# Talking to an ArsR Repressor: Mutations Across an Antibody Interface

Our target is an ArsR family transcriptional regulator from Salipiger.

Target sequence: MSYAEELREHARIAILRLLDDAPRYTSNVSMMTDLLRAYGIGYTRDQVTGEVHWLREQGLVTTEDHVGFLVVTATVRGLEVAQGVITYPGVQRPRPRG

Starting Fv, VH and VL: VH: EVQLQESGPGLVKPSETLSLTCTVSGDSISNNLWNWIRQPPGRALEWMGYIFSSGLTDYSLSLRSRITISRDTSKNQYSLRLSSVTAADTAMYYCALIDILLKVFAYWGQGTTVTVSS VL: DIVLTQSPSSLSASVGDRVTITCRASESLSDGGNSLLHWFQQKPGKAPKLLIYLASTLESGVPSRFSGSGSGTDFTLTISSLQPEDFATYYCQQHVSFPYTFGQGTKLEIK

Predicted structure:
């Protein structure tokens, strides 16, 4: 697995974990871009959007355009991946909570 | 309604640590991003940093070496520690919450003044 | 850091006047069709109160005499008919990127 693929898989789990910790499992791409910096992920808004679309195509999140924000909600399956209940190809395994 | 209240000593000696607590109360809290913002006398507001519900923190670059934000989930509180204070740290200190969906500081505490003086 | 410059720094006006305050950003505040520029009112000894978010959307409970406009780097807060309770300091604030920054403020005083 390439370094670039590892970074994308890390970003994907970080997005799902942020959503698991967010009210109603929902955030927006602009807010998530800022929060990912604390995970050491210096992605641009466009790069975060790209990973959100990948996650949507896998059924791990849903998206909605609301007041000009791309609003992102984790699905039940996305939450199971975030929590480590299931593993998913292309998403890094989450660190145990605790 | 979410309500925030800052508490802590109003006077801190130079070179010591400033320590404040924000107590959060009200109904179900929809915001998970807990911030500290300060306002020196006659100056603009300055964002200091946040703690997220996961424990994740981020701090302004100018304060990063001296600041710690932490929370006590059992007491519904979060705290600010700012070490090695000088007169430049004299300010009104606010706790504030971001509405994550709208990306805006929607809720503010009343503020508490901290003076750094011998 | 994104610098926000407000004009004027202070303003004297009478009850009933129309007042306009501007905020200019050092770079574009656009993000996905929104302008991440917010307006706050601060009365002496009190915390800032949100008035307008996303450049033009009125916060719940804020009187309709307040309005916001602008995009890109240039933004305006308008009070259409001043009331006694509107005498305060007004700040613009950007939420595009860390560090989140505020304008220097505009003090609105009674004439």
């Amino acid at each position: 697995m390439s370094y670039a693929e590892e970074l994308r898989e890390h970003a994907r789990i970080a997005i799902l974990r942020l959503l698991d910790d967010a009210p109603r499992y929902t955030s927006n791409v602009s807010m998530m871009t800022d929060l990912l910096r604390a995970y050491g992920i210096g992605y641009t808004r466009d790069q975060v959007t790209g990973e959100v679309h990948w996650l949507r195509e896998q059924g791990l999140v849903t998206t909605e355009d609301h007041v000009g924000f791309l609003v992102v909600t984790a699905t039940v399956r996305g939450l199971e991946v975030a929590q480590g209940v299931i593993t998913y190809p292309g998403v890094q395994r989450p660190r145990p909570r605790g | 309604e979410v309500q925030l209240q800052e508490s802590g000593p109003g006077l801190v000696k130079p070179s010591e640590t400033l320590s404040l607590t924000c107590t959060v109360s009200g109904d179900s809290i929809s915001n998970n991003l807990w911030n500290w913002i300060r306002q020196p006398p006659g100056r603009a507001l300055e964002w200091m940093g946040y703690i997220f519900s996961s424990g994740l923190t981020d701090y302004s670059l100018s304060l990063r070496s001296r600041i710690t934000i932490s929370r006590d989930t059992s007491k519904n509180q979060y705290s600010l520690r700012l070490s090695s204070v000088t007169a430049a740290d004299t300010a009104m200190y606010y706790c504030a919450l971001i509405d994550i969906l709208l990306k805006v500081f929607a809720y503010w505490g009343q503020g508490t003044t901290v003076t750094v003086s011998s | 850091d994104i610098v926000l410059t407000q004009s004027p720094s202070s303003l004297s006006a009478s009850v009933g006047d129309r007042v306009t305050i501007t905020c200019r950003a050092s770079e574009s505040l656009s993000d996905g069709g929104n302008s991440l520029l917010h307006w706050f009112q601060q009365k002496p000894g009190k915390a800032p109160k949100l008035l307008i978010y996303l450049a033009s959307t009125l916060e719940s409970g804020v009187p309709s005499r307040f309005s916001g406009s602008g995009s890109g780097t240039d933004f305006t807060l308008t009070i259409s008919s001043l009331q006694p309770e509107d005498f305060a300091t007004y700040y613009c604030q950007q939420h595009v990127s860390f560090p989140y920054t505020f304008g220097q403020g505009t003090k609105l005083e009674i004439k």

Everything that follows, structures and outcomes alike, is computed rather than measured: each effect on binding is a call based on how a structure prediction model rates the interface.

## VL Phe98Leu

We begin in CDR-L3, with residues numbered sequentially along each chain. VL Phe98 lies against target Asp34, and the mutation swaps its aromatic ring for a smaller aliphatic side chain. What would you guess?

The predicted effect is neutral, so the starting design remains the incumbent. Leu98 still contacts Asp34 and now reaches target Arg37 too. Perhaps this spot needs only some nonpolar bulk, not a ring.

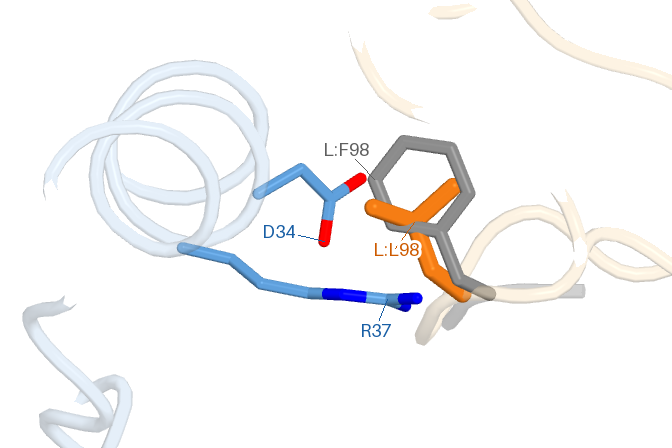
VL Phe98Leu near target Asp34 and Arg37, with the old side chain in gray, the new one in orange and the target's residues in blue. Throughout, dashed lines are the polar contacts of just the one model drawn; a bond that most other predictions lack is treated as absent in the text.

## VH Leu56Phe

Over to CDR-H2. VH Leu56 sits on target Ala38 and Tyr39, a small nonpolar patch on a helix. The mutation puts a larger aromatic ring there.

Predicted affinity decreases, and the incumbent stays. Yet Phe56 contacts the same two residues, so the contacts don't explain the loss. One possibility is that the bigger ring fits less comfortably in the same space.

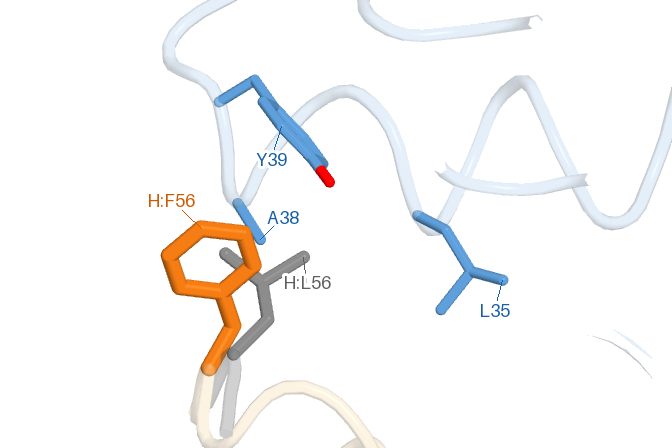
VH Leu56Phe, drawn with target Leu35, Ala38 and Tyr39.

## VH Asn31Arg/Ser54Arg

Here two mutations arrive together. VH Asn31, in CDR-H1, only grazes target Pro23. VH Ser54, in CDR-H2, is just within reach of target Asp21. Both become arginine, on the side of the interface where the target shows Asp20 and Asp21.

The predicted effect is positive, and this double mutant becomes the incumbent. The Arg31 side chain hydrogen-bonds to the backbone of Asp20 and lies along Asp21 and Tyr25, while Arg54 forms a salt bridge with Asp21. Positive charge facing acidic residues is a plausible reason, but the pair doesn't tell us which arginine matters more.

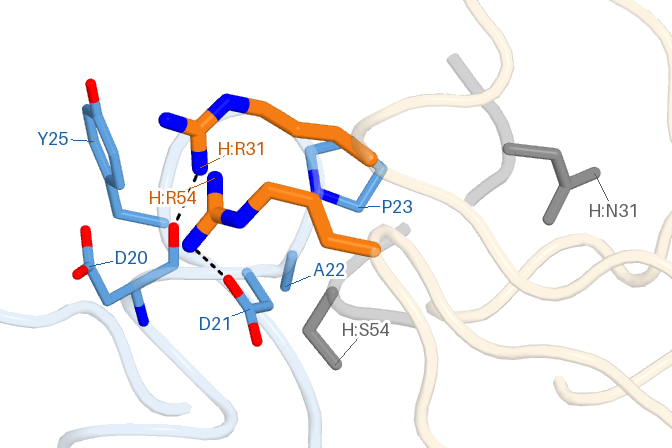
VH Asn31Arg/Ser54Arg, with the old binder laid onto the new pose, near target Asp20, Asp21, Ala22, Pro23 and Tyr25.

## VH Asn32Arg

If two arginines sit in this region, what about a third? VH Asn32 is next door in CDR-H1, resting on target Pro23. The mutation adds length and a positive charge.

We see no real change in predicted affinity, and the incumbent holds. Arg32 still rests on Pro23 and makes no salt bridge in the model. Presumably, a charge without an acidic partner has little to offer.

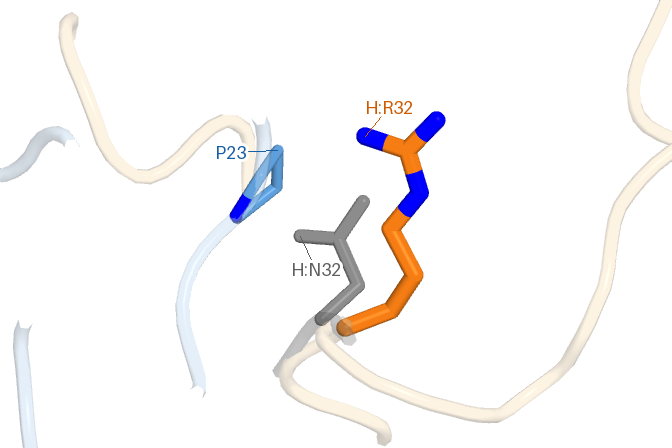
VH Asn32Arg beside target Pro23.

## VH Leu102Phe/VL Leu36Thr

This mutant changes both chains. VH Leu102, in CDR-H3, sits at the edge of target Val67 and Phe69. VL Leu36, in CDR-L1, presses on Phe69. One mutation enlarges a nonpolar side chain; the other replaces one with a small polar residue.

The predicted effect is negligible, so the incumbent stays. Phe102 now settles on Val67, whereas Thr36 has only marginal contact with Phe69. A nonpolar gain may be offsetting a nonpolar loss, though neither mutation is tested alone here.

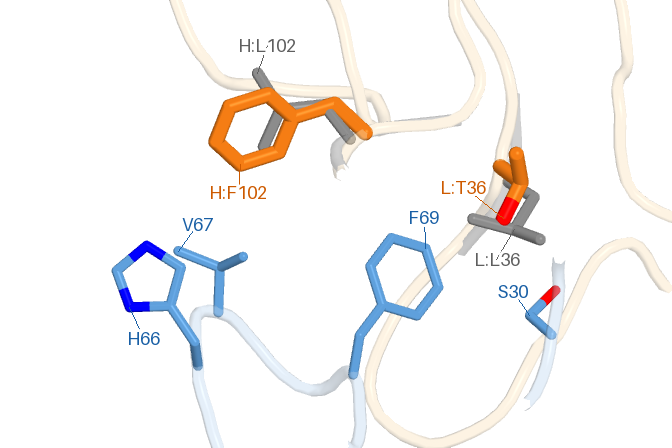
VH Leu102Phe/VL Leu36Thr around target Ser30, His66, Val67 and Phe69.

## VH Lys103Arg

Now a swap that keeps the charge. VH Lys103, in CDR-H3, is busy: it forms a salt bridge with target Asp34, hydrogen-bonds to both the side chain and the backbone of Ser30, and lies against Ser30 and Met31.

The predicted effect is negative, and the incumbent survives. Arg103 keeps every one of those contacts and even adds Phe69. Charge alone, then, doesn't seem to be enough. The bulkier arginine may fit this crowded site less well, and a few contacts elsewhere do disappear.

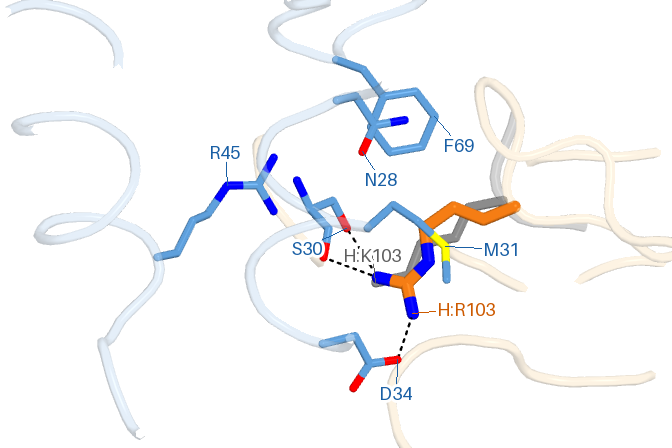
VH Lys103Arg among target Asn28, Ser30, Met31, Asp34, Arg45 and Phe69.

## VH Ser53Gly

Back to CDR-H2. The side chain of VH Ser53 hydrogen-bonds to the backbone of target Asp21 and touches that residue as well. The mutation to glycine removes the side chain altogether. Place your bets.

Predicted affinity increases, and the glycine mutant is the new incumbent. Gly53 keeps only slight contact with Asp21, while neighboring VH Arg31 picks up a hydrogen bond to target Tyr25. The lost hydrogen bond would argue the other way, so the contacts account for this gain only in part. Removing the side chain may simply give the neighbors more room.

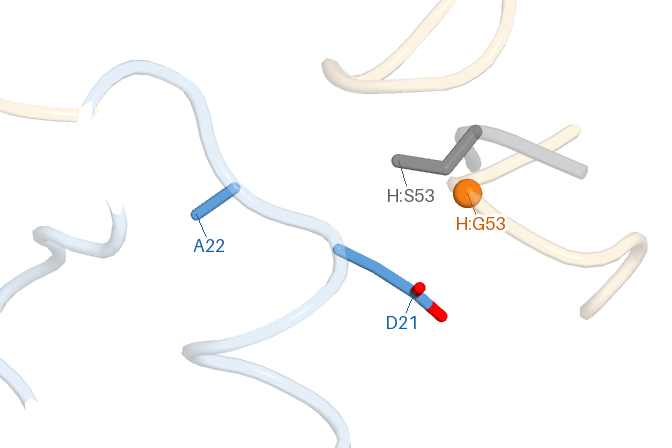
VH Ser53Gly near target Asp21 and Ala22.

## VH Arg31Lys/Ile98Thr

We return to VH position 31, whose arginine now has a salt bridge with target Asp20, hydrogen bonds to the Asp20 backbone and to Tyr25, and contacts with Asp21, Ala22 and Pro23. It becomes lysine. At the same time VH Ile98, in CDR-H3 and only marginally near target Met31, becomes threonine.

The double mutant takes over as incumbent: its predicted effect is positive. That may surprise you, because Lys31 makes fewer contacts, keeping the hydrogen bond to the Asp20 backbone and its place against Asp21. Thr98 remains at the margin of Met31. Lysine preserves the positive charge near the acidic pair, but the contact list doesn't explain the improvement, and the two mutations can't be separated.

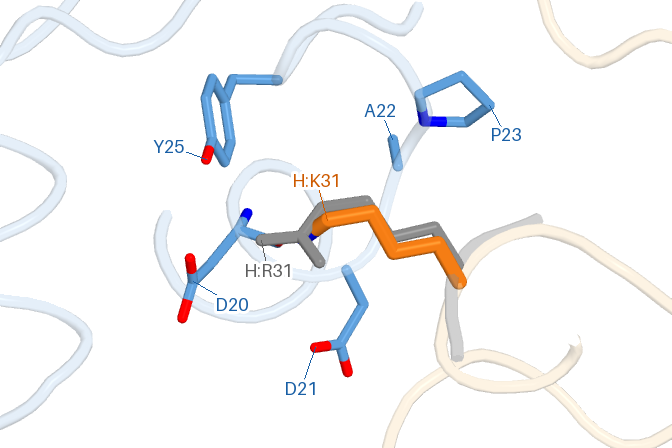
VH Arg31Lys near target Asp20, Asp21, Ala22, Pro23 and Tyr25.

## VH Leu102Ile

VH Leu102 is back, at the fringe of target Val67 and Phe69. This mutation only reshapes an aliphatic side chain.

Predicted affinity is essentially unchanged; the incumbent keeps its place. Ile102 does make firmer contact with Phe69, as does VH Lys103. The two side chains are so alike in size and polarity that a flat result is reasonable.

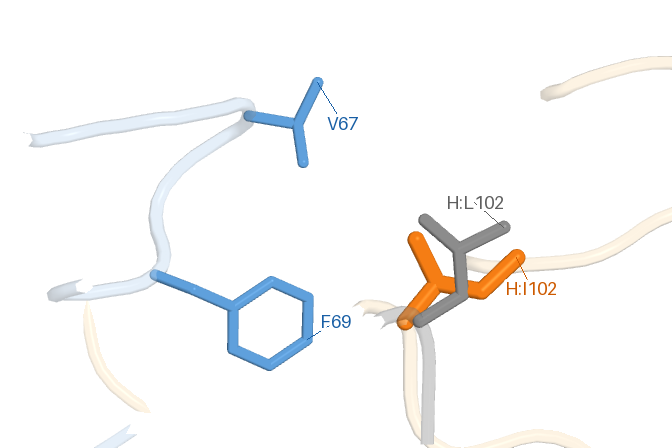
VH Leu102Ile beside target Val67 and Phe69.

## VH Leu56Ile

The same conservative swap now comes to VH Leu56, on target Ala38 and Tyr39. Remember the phenylalanine tried here earlier.

This time the predicted effect is nil, and the incumbent remains. Ile56 covers the same two residues. Since it matches leucine in size, this fits the idea that the patch accepts a medium aliphatic side chain more readily than a large ring.

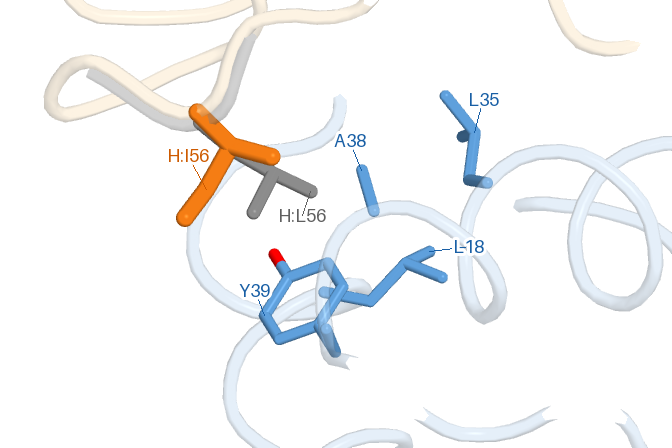
VH Leu56Ile with target Leu18, Leu35, Ala38 and Tyr39.

## VL Asn34Tyr/Ser97Gly

On the light chain, the side chain of VL Asn34, in CDR-L1, hydrogen-bonds to the backbone of target Val67 and Gly68 and lies against Gly68 and Phe69. It becomes tyrosine. VL Ser97, in CDR-L3 and only just near target Asp34, becomes glycine.

Predicted affinity decreases, so the incumbent stands. Tyr34 leans on His66 and Phe69 but has no hydrogen bond to the target, and Gly97 stays peripheral. Losing asparagine's polar contacts is a likely contributor, although the pair leaves the blame unassigned.

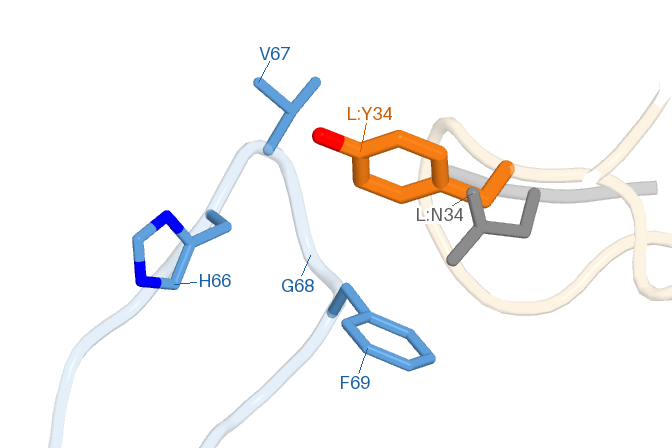
VL Asn34Tyr near target His66, Val67, Gly68 and Phe69.

## VL Phe98Met

VL Phe98 now contacts both target Asp34 and Arg37. The mutation offers a flexible, nonpolar methionine.

The outcome is level with the incumbent, which stays: no predicted gain, no predicted loss. Met98 touches the same two residues. As with leucine, an aromatic ring doesn't seem to be required.

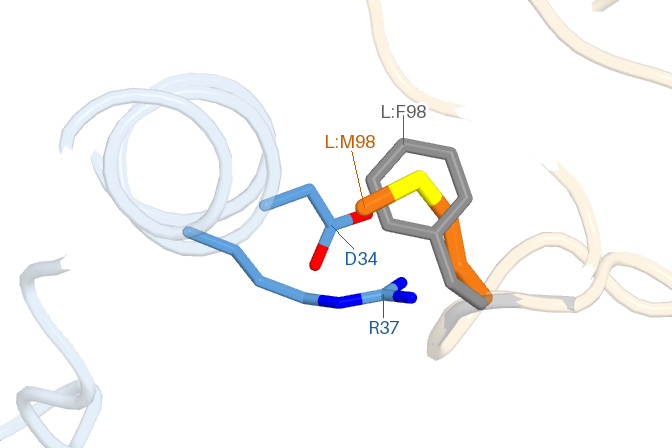
VL Phe98Met beside target Asp34 and Arg37.

## VH Lys103Phe/VL Asp31Ser

This mutant alters two charged residues. VH Lys103 holds its salt bridge with target Asp34 and its hydrogen bonds to Ser30. VL Asp31, in CDR-L1, forms a salt bridge with target Arg45 and a hydrogen bond to Ser30. They become phenylalanine and serine.

The predicted effect is strongly negative, and the incumbent is safe. Phe103 keeps only Met31, and Ser31 keeps a hydrogen bond to Arg45. Two salt bridges vanish at once, which plausibly explains much of the drop, but not how it divides between them.

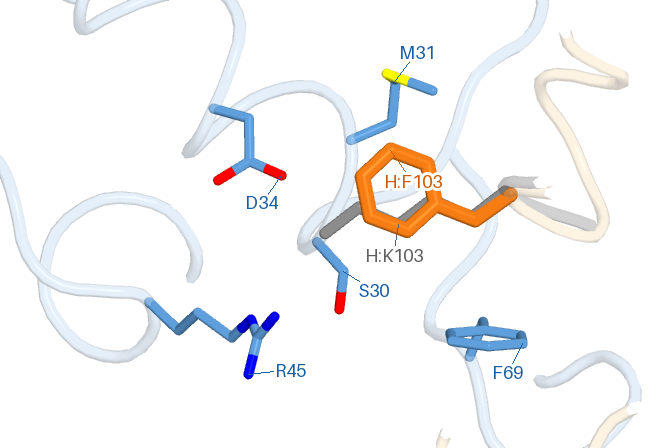
VH Lys103Phe among target Ser30, Met31, Asp34, Arg45 and Phe69.

## VL Ser97Tyr/Phe98Val

Two neighbors in CDR-L3 change together. VL Ser97 is at the margin of target Asp34; VL Phe98 contacts Asp34 and Arg37. The first becomes a large aromatic residue, the second a small aliphatic one.

Predicted affinity barely moves, and the incumbent remains. Tyr97 hovers near Asp34 and Arg37, while Val98 has no lasting contact with the target. It seems the model places little weight on this corner.

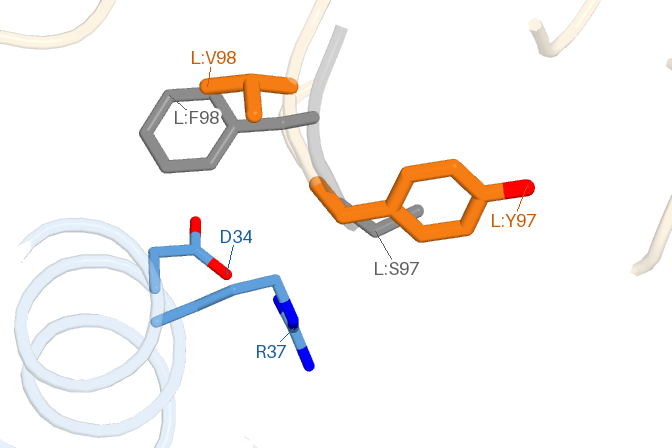
VL Ser97Tyr/Phe98Val near target Asp34 and Arg37.

## VH Lys103Ser

Here VH Lys103 changes alone, giving up length and charge for a small polar side chain. At stake are the salt bridge with target Asp34 and the contacts with Ser30 and Met31. Lysine also sits near target Arg45, a like charge.

The predicted effect is negative; the incumbent stays. Ser103 hydrogen-bonds to Asn28 instead, and the salt bridge is gone. Any relief from the nearby arginine evidently doesn't make up for that.

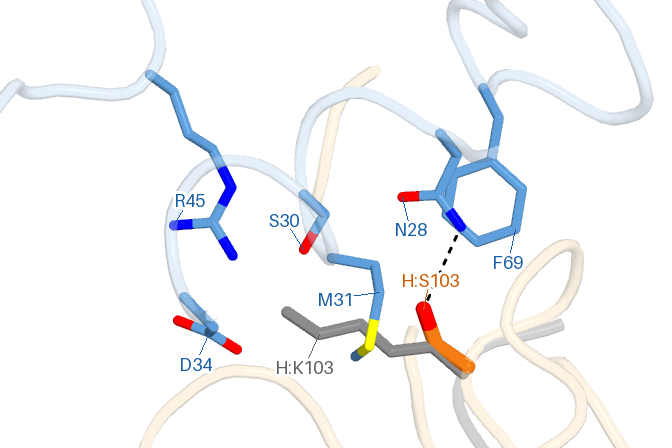
VH Lys103Ser with target Asn28, Ser30, Met31, Asp34, Arg45 and Phe69.

## VH Arg54Ser

This mutation puts serine back at VH position 54. Arg54 forms salt bridges with target Asp20 and Asp21, but it also lies close to target Arg17.

Predicted affinity holds steady, and so does the incumbent. Ser54 hydrogen-bonds to Asp21, and the loop's backbone hydrogen bond to that residue persists. Repulsion from Arg17 may have been offsetting part of the arginine's attraction.

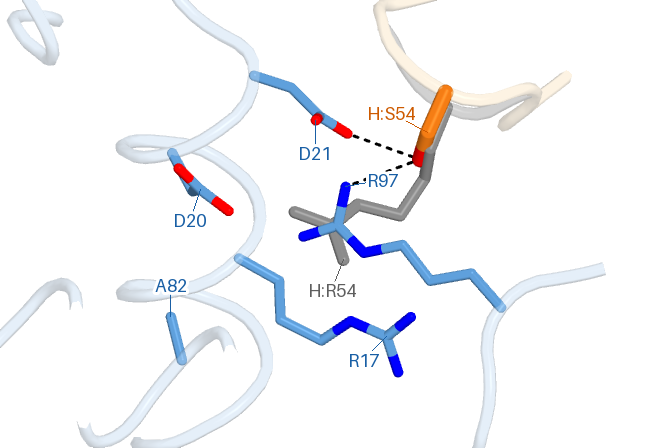
VH Arg54Ser, drawn with target Arg17, Asp20, Asp21, Ala82 and Arg97.

## VL Ser97Val

VL Ser97, at the margin of target Asp34, now becomes a nonpolar valine.

There is no meaningful predicted effect, and the incumbent carries on. Val97 just reaches Asp34 and Arg45. A side chain this peripheral has little to gain or lose.

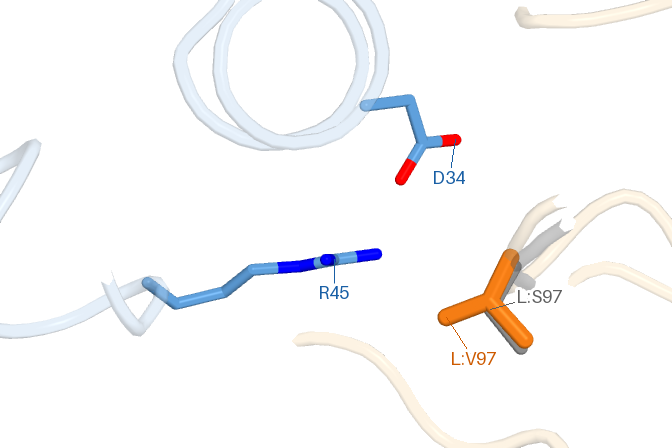
VL Ser97Val near target Asp34 and Arg45.

## VH Tyr50Lys/Leu102Glu

Finally, two charges go in. VH Tyr50, in CDR-H2, lies on target Leu35; VH Leu102 sits at the edge of Val67 and Phe69. They become lysine and glutamate.

Predicted affinity falls sharply, and the incumbent is retained. Lys50 only skims Leu35 and Ala38, and Glu102 hardly meets Phe69. Charged groups beside nonpolar residues are a likely problem, though the shares of the two mutations remain unknown.

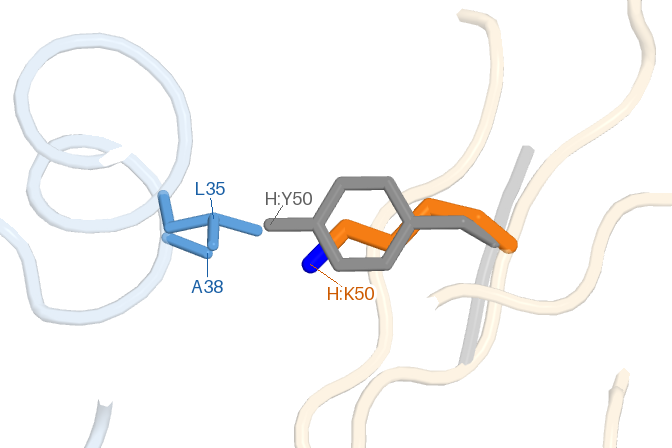
VH Tyr50Lys near target Leu35 and Ala38.

## The Design We End With

The best design overall is the VH Arg31Lys/Ile98Thr mutant. Relative to the start it carries VH Asn31Lys, Ser53Gly, Ser54Arg and Ile98Thr, and its predicted improvement is large.

Final Fv, VH and VL: VH: EVQLQESGPGLVKPSETLSLTCTVSGDSISKNLWNWIRQPPGRALEWMGYIFGRGLTDYSLSLRSRITISRDTSKNQYSLRLSSVTAADTAMYYCALTDILLKVFAYWGQGTTVTVSS VL: DIVLTQSPSSLSASVGDRVTITCRASESLSDGGNSLLHWFQQKPGKAPKLLIYLASTLESGVPSRFSGSGSGTDFTLTISSLQPEDFATYYCQQHVSFPYTFGQGTKLEIK

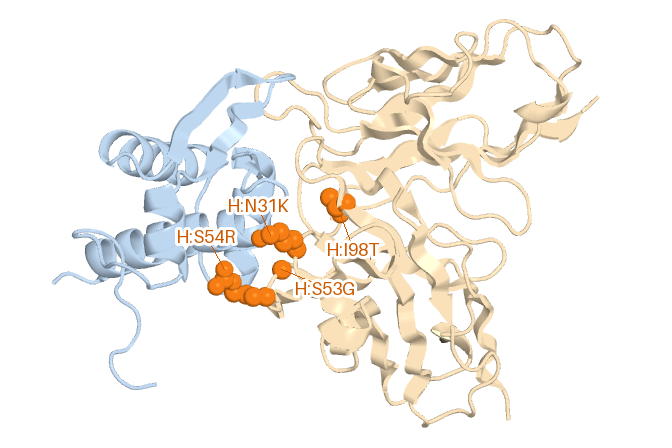
The whole final complex, with the target in pale blue, the binder in pale orange and the side chains that differ from the start as orange spheres.

## What This Target Wants from a Binder

The predictions favor a lysine at VH 103, where it meets target Asp34 and Ser30. Arginine and serine each do worse there alone, and phenylalanine does much worse alongside a second change. Keep VL Asp31 opposite target Arg45 as well, with the caution that its loss is never tested alone.

Near target Asp20 and Asp21, a basic residue at VH 31 looks favorable, with lysine in the best design, but its gains always come with partner mutations. Glycine suits VH 53 better than serine. At VH 54, arginine and serine come out even in the later design.

Against the nonpolar helix surface, leucine or isoleucine suits VH 56, and phenylalanine is best avoided. Tyrosine at VH 50 and a nonpolar residue at VH 102 are the safer choices, since the paired charges there are predicted to be costly. VH Leu33, Phe52, Ile100 and Leu101 also line the modelled interface, but they are never mutated, so their importance is inferred from contacts alone.

On the light chain, asparagine at VL 34 offers polar contacts that tyrosine lacks, although that evidence also comes from a pair. VL 97 and 98 tolerate considerable variety, so they look like poor places to seek large gains.